# Tuning a helical minibinder against a bacterial CBS domain protein

A lone tryptophan sits in the last helix of our target, a bacterial CBS domain-containing protein, on a hydrophobic surface bordered by charged residues. Every structure here was modelled, so read each effect on binding as a prediction rather than a measurement.

Target: MPPPPRGIAEGRRKEEDMTRAPDRVRELMTVGVVTASPEETVAAALQRMIDHDIGAVVVAEGETPVGVFTERDVTRRVLTDPDLLSRRVGEVMSSPVVTTEPDAEIVTVFETMTARKIRRLPVVEGGRLVGILTERDLLRWVDAVAKE

Starting 69-residue binder: MLKELKEIVKEVKEEVKESGDPDAVRILKALEKFVDREVKKDETGEDSKKIKYILLMIQFTIYLALLSQ

Backbone model:
Amino acid sequence: MPPPPRGIAEGRRKEEDMTRAPDRVRELMTVGVVTASPEETVAAALQRMIDHDIGAVVVAEGETPVGVFTERDVTRRVLTDPDLLSRRVGEVMSSPVVTTEPDAEIVTVFETMTARKIRRLPVVEGGRLVGILTERDLLRWVDAVAKE
Amino acid sequence: MLKELKEIVKEVKEEVKESGDPDAVRILKALEKFVDREVKKDETGEDSKKIKYILLMIQFTIYLALLSQ
Repeated sequence: MPPPPRGIAEGRRKEEDMTRAPDRVRELMTVGVVTASPEETVAAALQRMIDHDIGAVVVAEGETPVGVFTERDVTRRVLTDPDLLSRRVGEVMSSPVVTTEPDAEIVTVFETMTARKIRRLPVVEGGRLVGILTERDLLRWVDAVAKE
Repeated sequence: MLKELKEIVKEVKEEVKESGDPDAVRILKALEKFVDREVKKDETGEDSKKIKYILLMIQFTIYLALLSQ
């Protein structure tokens, strides 16, 4: 079993208070991304989500994201796939991964999430995972815009 | 134009409530506050950046509400 990637781990809940609406992804993204290997079981990935109190993990080979695995991936399958928990995450994850970059404008994230029908967007710089944006991060951005 | 967008936001509210998607509800609430504030400012200058933000937030809210079903 390959070890989990030495991922950028986030072990605490974020504070979501900002005073100025940022323009760029790097200013809004969450660093310390929780990851899983595509060779890990669904059960292991779910346990990691439980342990970190999150609804998704980025699936990565080393520092390279290859997919996203979410609680919704489980709920869509659990009643019809009795072997789900023992499957490899790489078999059930959302792939190919859709990503953005730190210098991208936040408004393009809205367009990407809508067009690609996703709620979580790994952030990649130089081929390496450096962060993640979620719909909750977009809510923080919306709140900041609303305060200005 | 902002007043017209405010009316569109009100129409989206019912679809968001029926979907039950909590993220769509949260974004809609923030969007309503933002639009209400901008309308009350009564600014005559068209701020295209703010209008673009409102349109994108509306689009994303609808996406979350409808595709969650």

The binder laid its second and third helices across the site, with its Y53 against that tryptophan, W141. Each mutant was built on the baseline, the best design so far. Mutated residues belong to the binder, and the partners they touch belong to the target.

## 1. R26→H and L56→A

R26, in helix 2, rested on L139, while L56, in helix 3, touched V107, F110 and E111. This mutant's predicted affinity was far higher than the starting design's, making it the baseline.

H26 kept L139 and added a hydrogen bond to D143, whereas A56 barely reached the target. The new bond or relief of crowding may have helped, but neither mutation was tested alone.

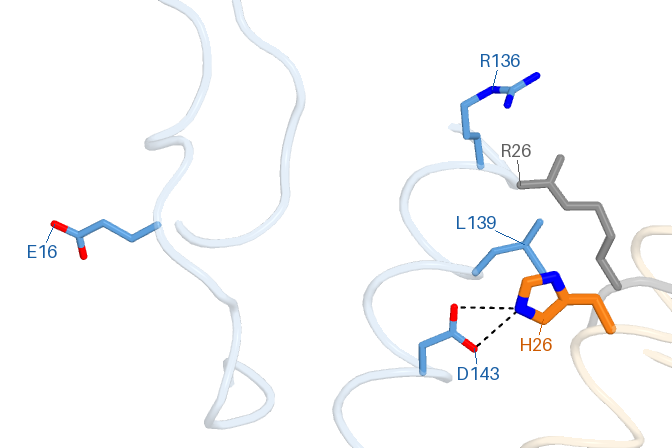
R26→H near target E16, R136, L139 and D143, with the old side chain gray, the new one orange and target residues blue. Dashes in these pictures mark polar contacts in a single prediction; some don't hold up in repeat predictions, and the text doesn't count them.

## 2. D23→N and Y63→F

The binder's D23, in helix 2, touched L139 and formed a salt bridge with R119, but lay near negatively charged E135. Y63, in helix 3, packed against T114, K117 and I118, hydrogen-bonding to the backbone of the last two. The mutant was predicted to stick better, and both mutations were kept.

N23 gave up the salt bridge and hydrogen-bonded to E135, plausibly easing repulsion. F63 lost its hydrogen bonds but extended its packing to R119.

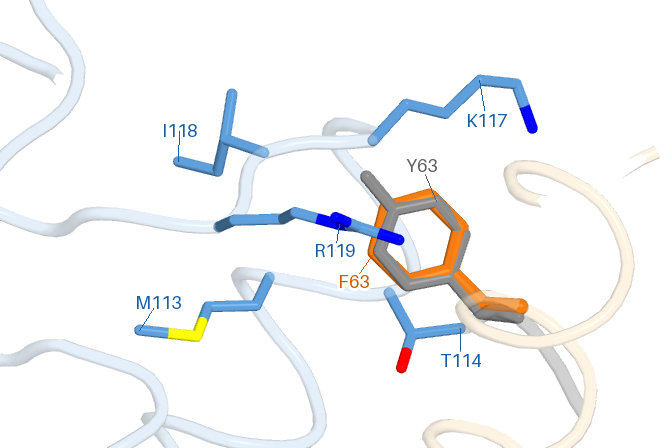
Y63→F beside target M113, T114, K117, I118 and R119.

## 3. R37→L and Q59→N

R37, in helix 2, hydrogen-bonded to the backbone of V145, A146 and E148 at the target's C-terminus. Q59, in helix 3, grazed T114. With both mutated, predicted binding was roughly maintained, and the baseline stayed.

L37 only brushed A146, and N59 remained peripheral. The arginine's hydrogen bonds were apparently dispensable here.

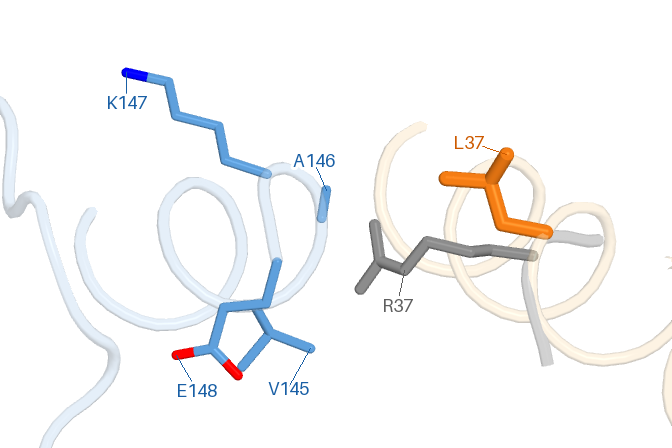
R37→L beside target V145, A146, K147 and E148.

## 4. K33→L, R37→W and K52→F

In helix 2, K33 lay against A146 and R37 held the C-terminal backbone. K52, in helix 3, touched V107. The computed verdict was much looser binding, so the mutant was dropped.

The model could not place it reliably, leaving no contacts to explain why swapping these positive residues for hydrophobic ones hurt.

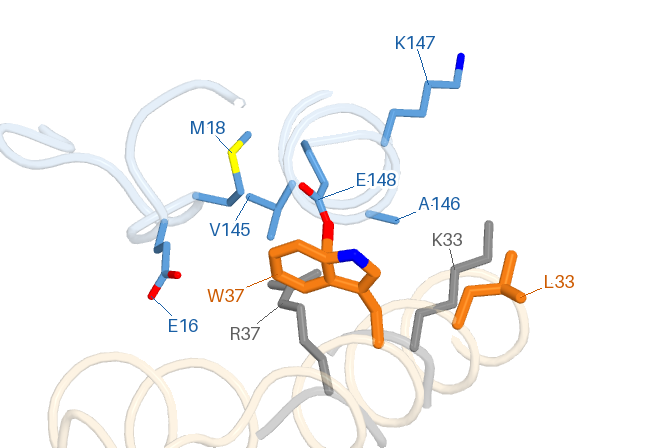
R37→W and K33→L with target E16, M18 and V145 through E148.

## 5. K52→R and L64→F

K52 touched V107, and L64, late in helix 3, packed against R119 and E135. The modelled complex was likely looser than the baseline's, and was set aside.

R52 paired with E105, but F64 lost R119, and the binder's D21 lost its salt bridge to that residue too. The larger ring may have disturbed this end of the interface.

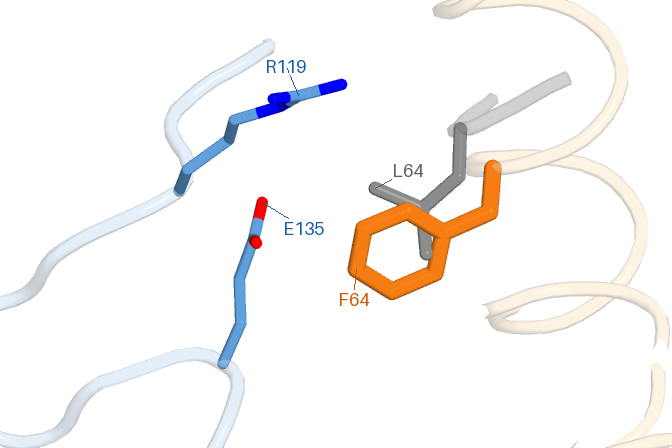
L64→F beside target R119 and E135.

## 6. K52→Y

This time K52, lying on V107, changed alone. Predicted affinity fell below the baseline's, so lysine stayed.

Y52 retained V107 and even hydrogen-bonded to E111. An extra contact does not guarantee improvement: losing a positive charge near the target's glutamates may have cost more.

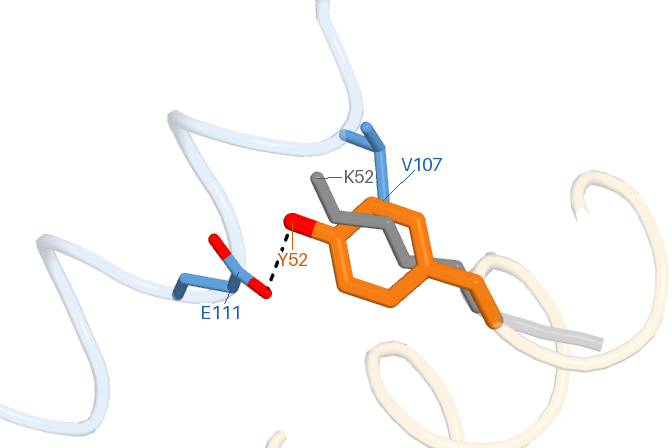
K52→Y beside target V107 and E111.

## 7. R37→V

R37 reached the backbone of V145, A146 and E148. The valine mutant was expected to hold less well and was not kept.

V37 scarcely touched E148. Leucine had also forfeited the hydrogen bonds, so valine's β-branching, which suits helices poorly, may be the better explanation.

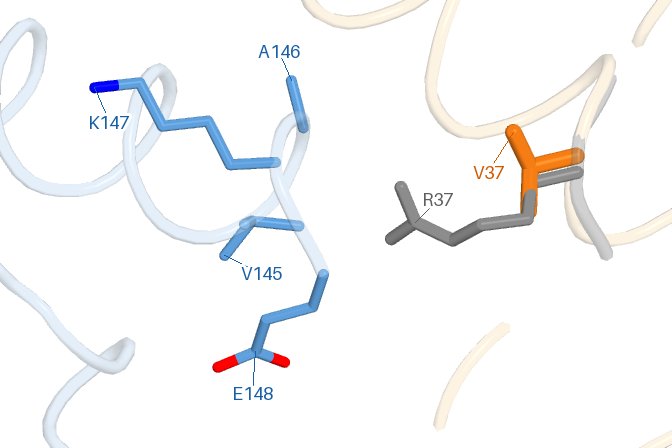
R37→V beside target V145 through E148.

## 8. A30→L and Y53→I

A30, in helix 2, sat against V142. Y53, in helix 3, covered I106, V107 and W141 and hydrogen-bonded to V107's backbone. These mutations greatly reduced predicted binding and were discarded.

I53 retained only W141. L30 reached D143 as well as V142, while the binder's H26 lost its packing on D143. Lost aromatic coverage, crowding or both could be responsible.

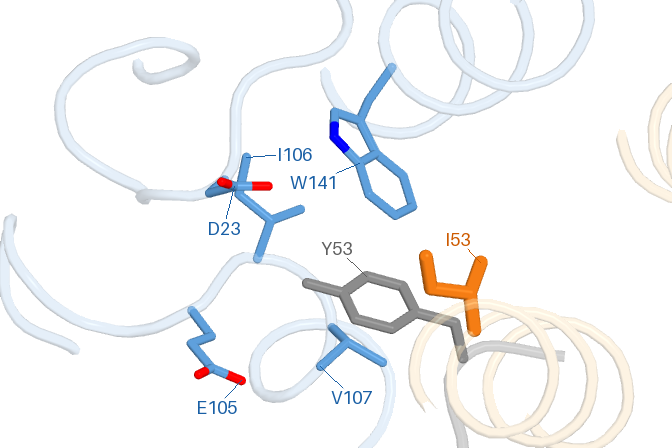
Y53→I beside target D23, E105, I106, V107 and W141.

## 9. F63→N

F63 spanned T114 and the loop residues K117, I118 and R119. The prediction was far looser binding, leaving the baseline in place.

N63 reached only T114. This single mutation suggests that the loop needs a broad ring against it, which a small polar amide cannot replace.

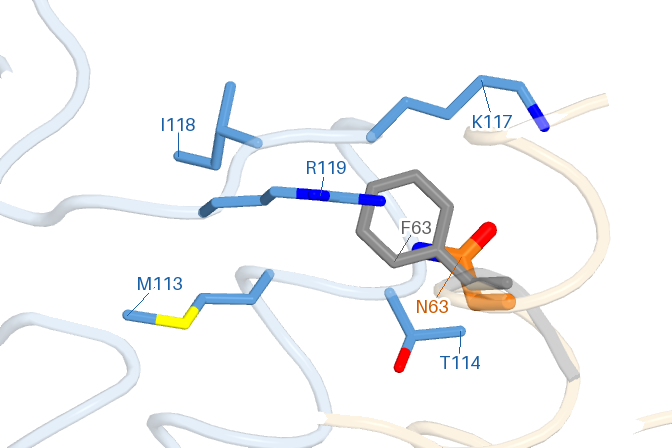
F63→N beside target M113, T114, K117, I118 and R119.

## 10. R37→W

R37, the link to the C-terminal backbone, became tryptophan on its own. The computed complex was much looser, and arginine stayed.

W37 merely skimmed E148. Its rigid bulk may fit this edge poorly, and could have been enough to sink mutant 4.

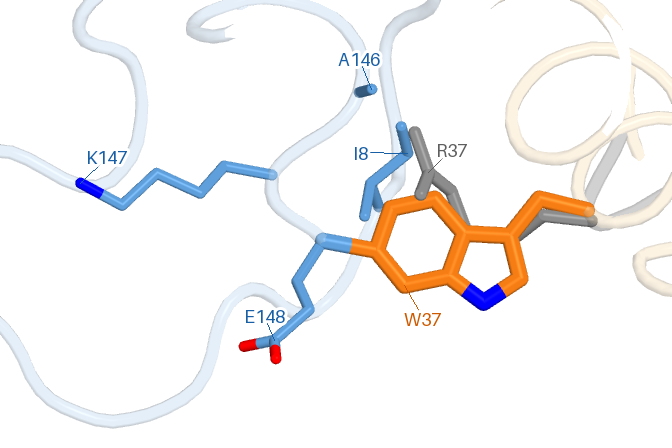
R37→W with target I8, A146, K147 and E148, the old binder overlaid on the new pose.

## 11. A30→G and R37→A

A30 rested on V142, and R37 bonded to the target's final residues. Predicted affinity was about the same, so the baseline was retained.

G30 barely met V142 and A146, and A37 had no stable partner. Small residues seemed tolerable at both positions, at least together.

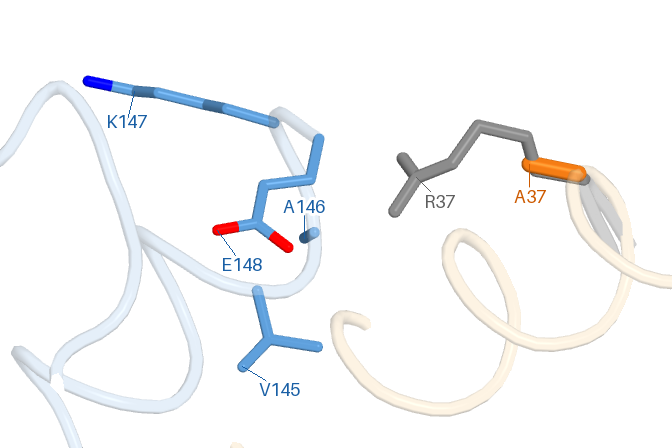
R37→A beside target V145 through E148.

## 12. H26→E and Y53→W

H26 touched L139 and hydrogen-bonded to D143, while Y53 covered I106, V107 and W141. The mutant was predicted to stick far worse and was dropped.

E26 lost D143, which should repel it, and W53 kept only V107. Either could explain the decline, and the larger ring brought no extra coverage.

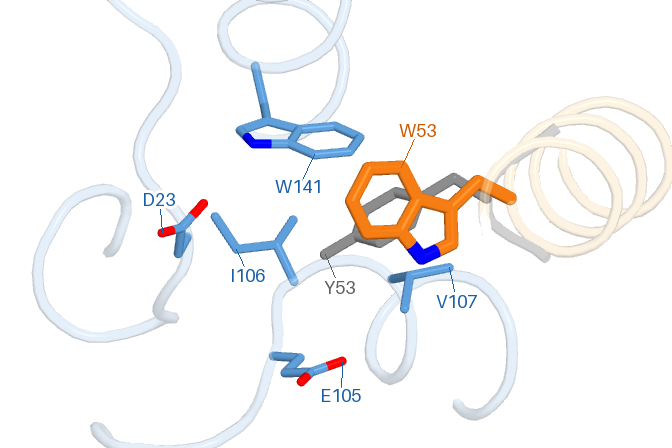
Y53→W beside target D23, E105, I106, V107 and W141.

## 13. A30→K and F63→D

A30 faced V142, and F63 lay across T114 and the neighbouring loop. Modelled binding was sharply reduced, so neither mutation survived.

No trustworthy arrangement emerged. Both mutations put charges where nonpolar side chains had packed, a plausible but unconfirmed cause.

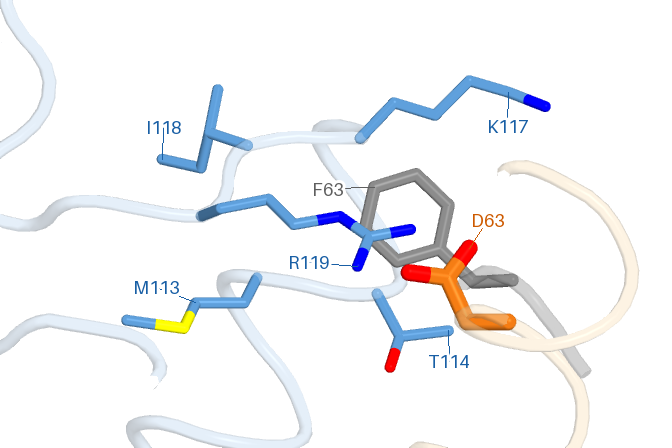
F63→D beside target M113, T114, K117, I118 and R119.

## 14. K52→R

K52, against V107, now became arginine with L64 untouched. The forecast was tighter binding, and this mutant became the baseline.

R52 kept V107 and added a salt bridge to E111, probably helped by its longer reach. That points to L64→F as the liability in mutant 5.

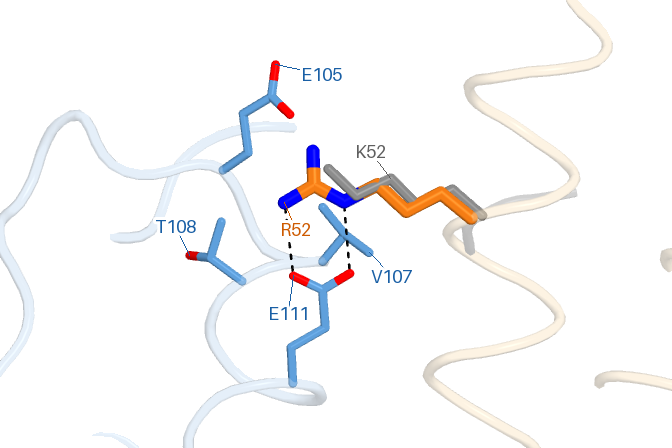
K52→R beside target E105, V107, T108 and E111.

## 15. I27→F, R37→Y and F63→Y

I27, in helix 2, touched L139 and V142. R37 held the C-terminus, now also through a salt bridge to E148, and F63 covered the loop. The predicted complex was looser and was not carried forward.

F27 added F110, and Y63 regained backbone hydrogen bonds to K117 and I118, but Y37 hardly touched E148. A ring at 37 is again a suspect, though not isolated here.

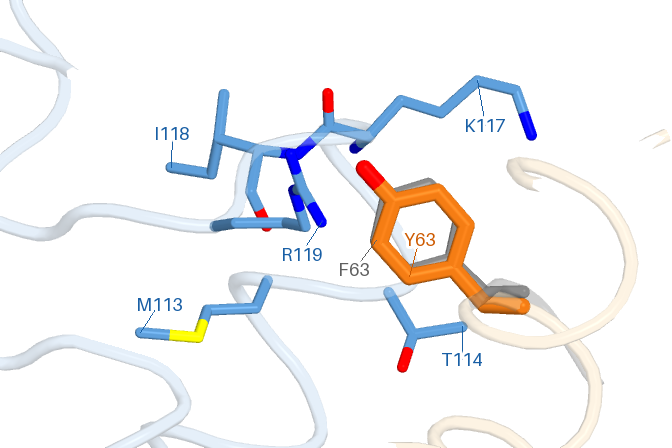
F63→Y beside target M113, T114, K117, I118 and R119.

## 16. R37→H and R52→M

R37 formed a salt bridge with E148, and R52 another with E111. The mutant's computed affinity was far lower, and the baseline stood.

Its position on the target was too uncertain to interpret. Removing both positive charges from acidic surroundings may have contributed.

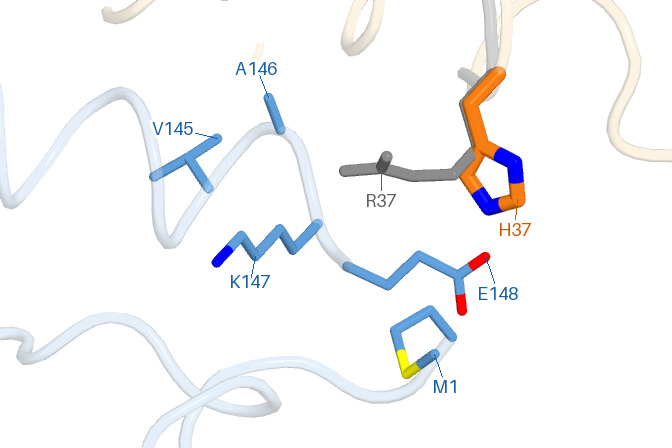
R37→H with target M1 and V145 through E148.

## 17. F34→I, K50→Y and L67→N

F34, in helix 2, packed against V145. Of the two loop residues, K50 had no lasting partner and L67 touched R119. This mutant was predicted to hold better and became the baseline.

I34 touched both V145 and A146, while Y50 lay on V145 and hydrogen-bonded to E148. N67 and the binder's L64 gained backbone hydrogen bonds with R119. Both ends of the interface seemed better secured, though no single mutation can claim the credit.

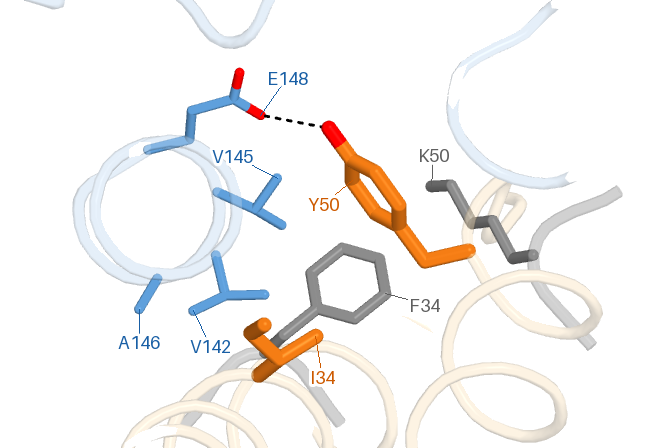
F34→I and K50→Y beside target V142, V145, A146 and E148.

## 18. K33→E, K40→E and R52→Y

K33 touched A146, and K40, also in helix 2, had no regular contact. R52 lay on V107 and now bridged both E105 and E111. Predicted binding was reduced, so the baseline stayed.

Y52 lost both salt bridges and barely met V107, while E33 only grazed A146 and E40 remained unengaged. The lost bridges are a likely cause, although the added negative charges may also have mattered.

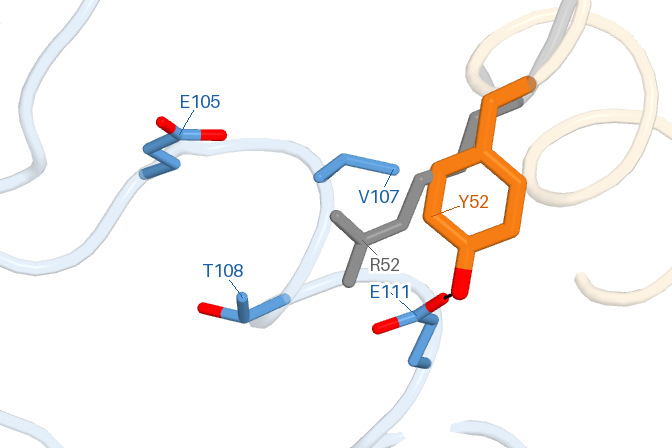
R52→Y beside target E105, V107, T108 and E111.

## The final design

Mutant 17 was the best overall, with a confidently modelled interface and far better predicted binding than the start. It carried D23→N, R26→H, F34→I, K50→Y, K52→R, L56→A, Y63→F and L67→N.

Final binder: MLKELKEIVKEVKEEVKESGDPNAVHILKALEKIVDREVKKDETGEDSKYIRYILAMIQFTIFLALNSQ

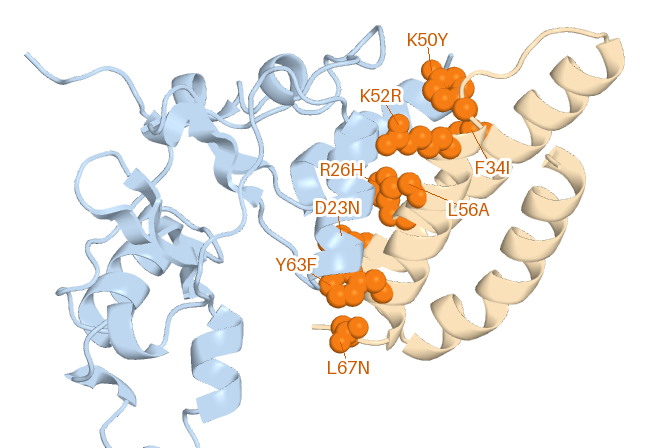
The final complex, with the target pale blue, the binder pale orange and side chains differing from the start as orange spheres.

## What this target wants

The predictions favor a hydrophobic centre, with binder F63 against the target's K117–R119 loop and Y53 over I106, V107 and W141. Binder M57 and F60 covered the target's F110 but were never varied. The best design also had small residues at 30 and 56, and I34 and Y50 against the target's V145.

Around the rim, they favor arginine at binder position 52 for the target's E105 and E111, and hydrogen-bond donors at 23 and 26 for E135 and D143. Arginine suited position 37, although leucine and alanine were tolerated in paired mutants.

They disfavor small polar residues at binder position 63, valine or rings at 37, tyrosine at 52 and probably phenylalanine at 64. Larger residues at 30, glutamate at 26 and replacements for Y53 also look risky, though these were tested only in combination.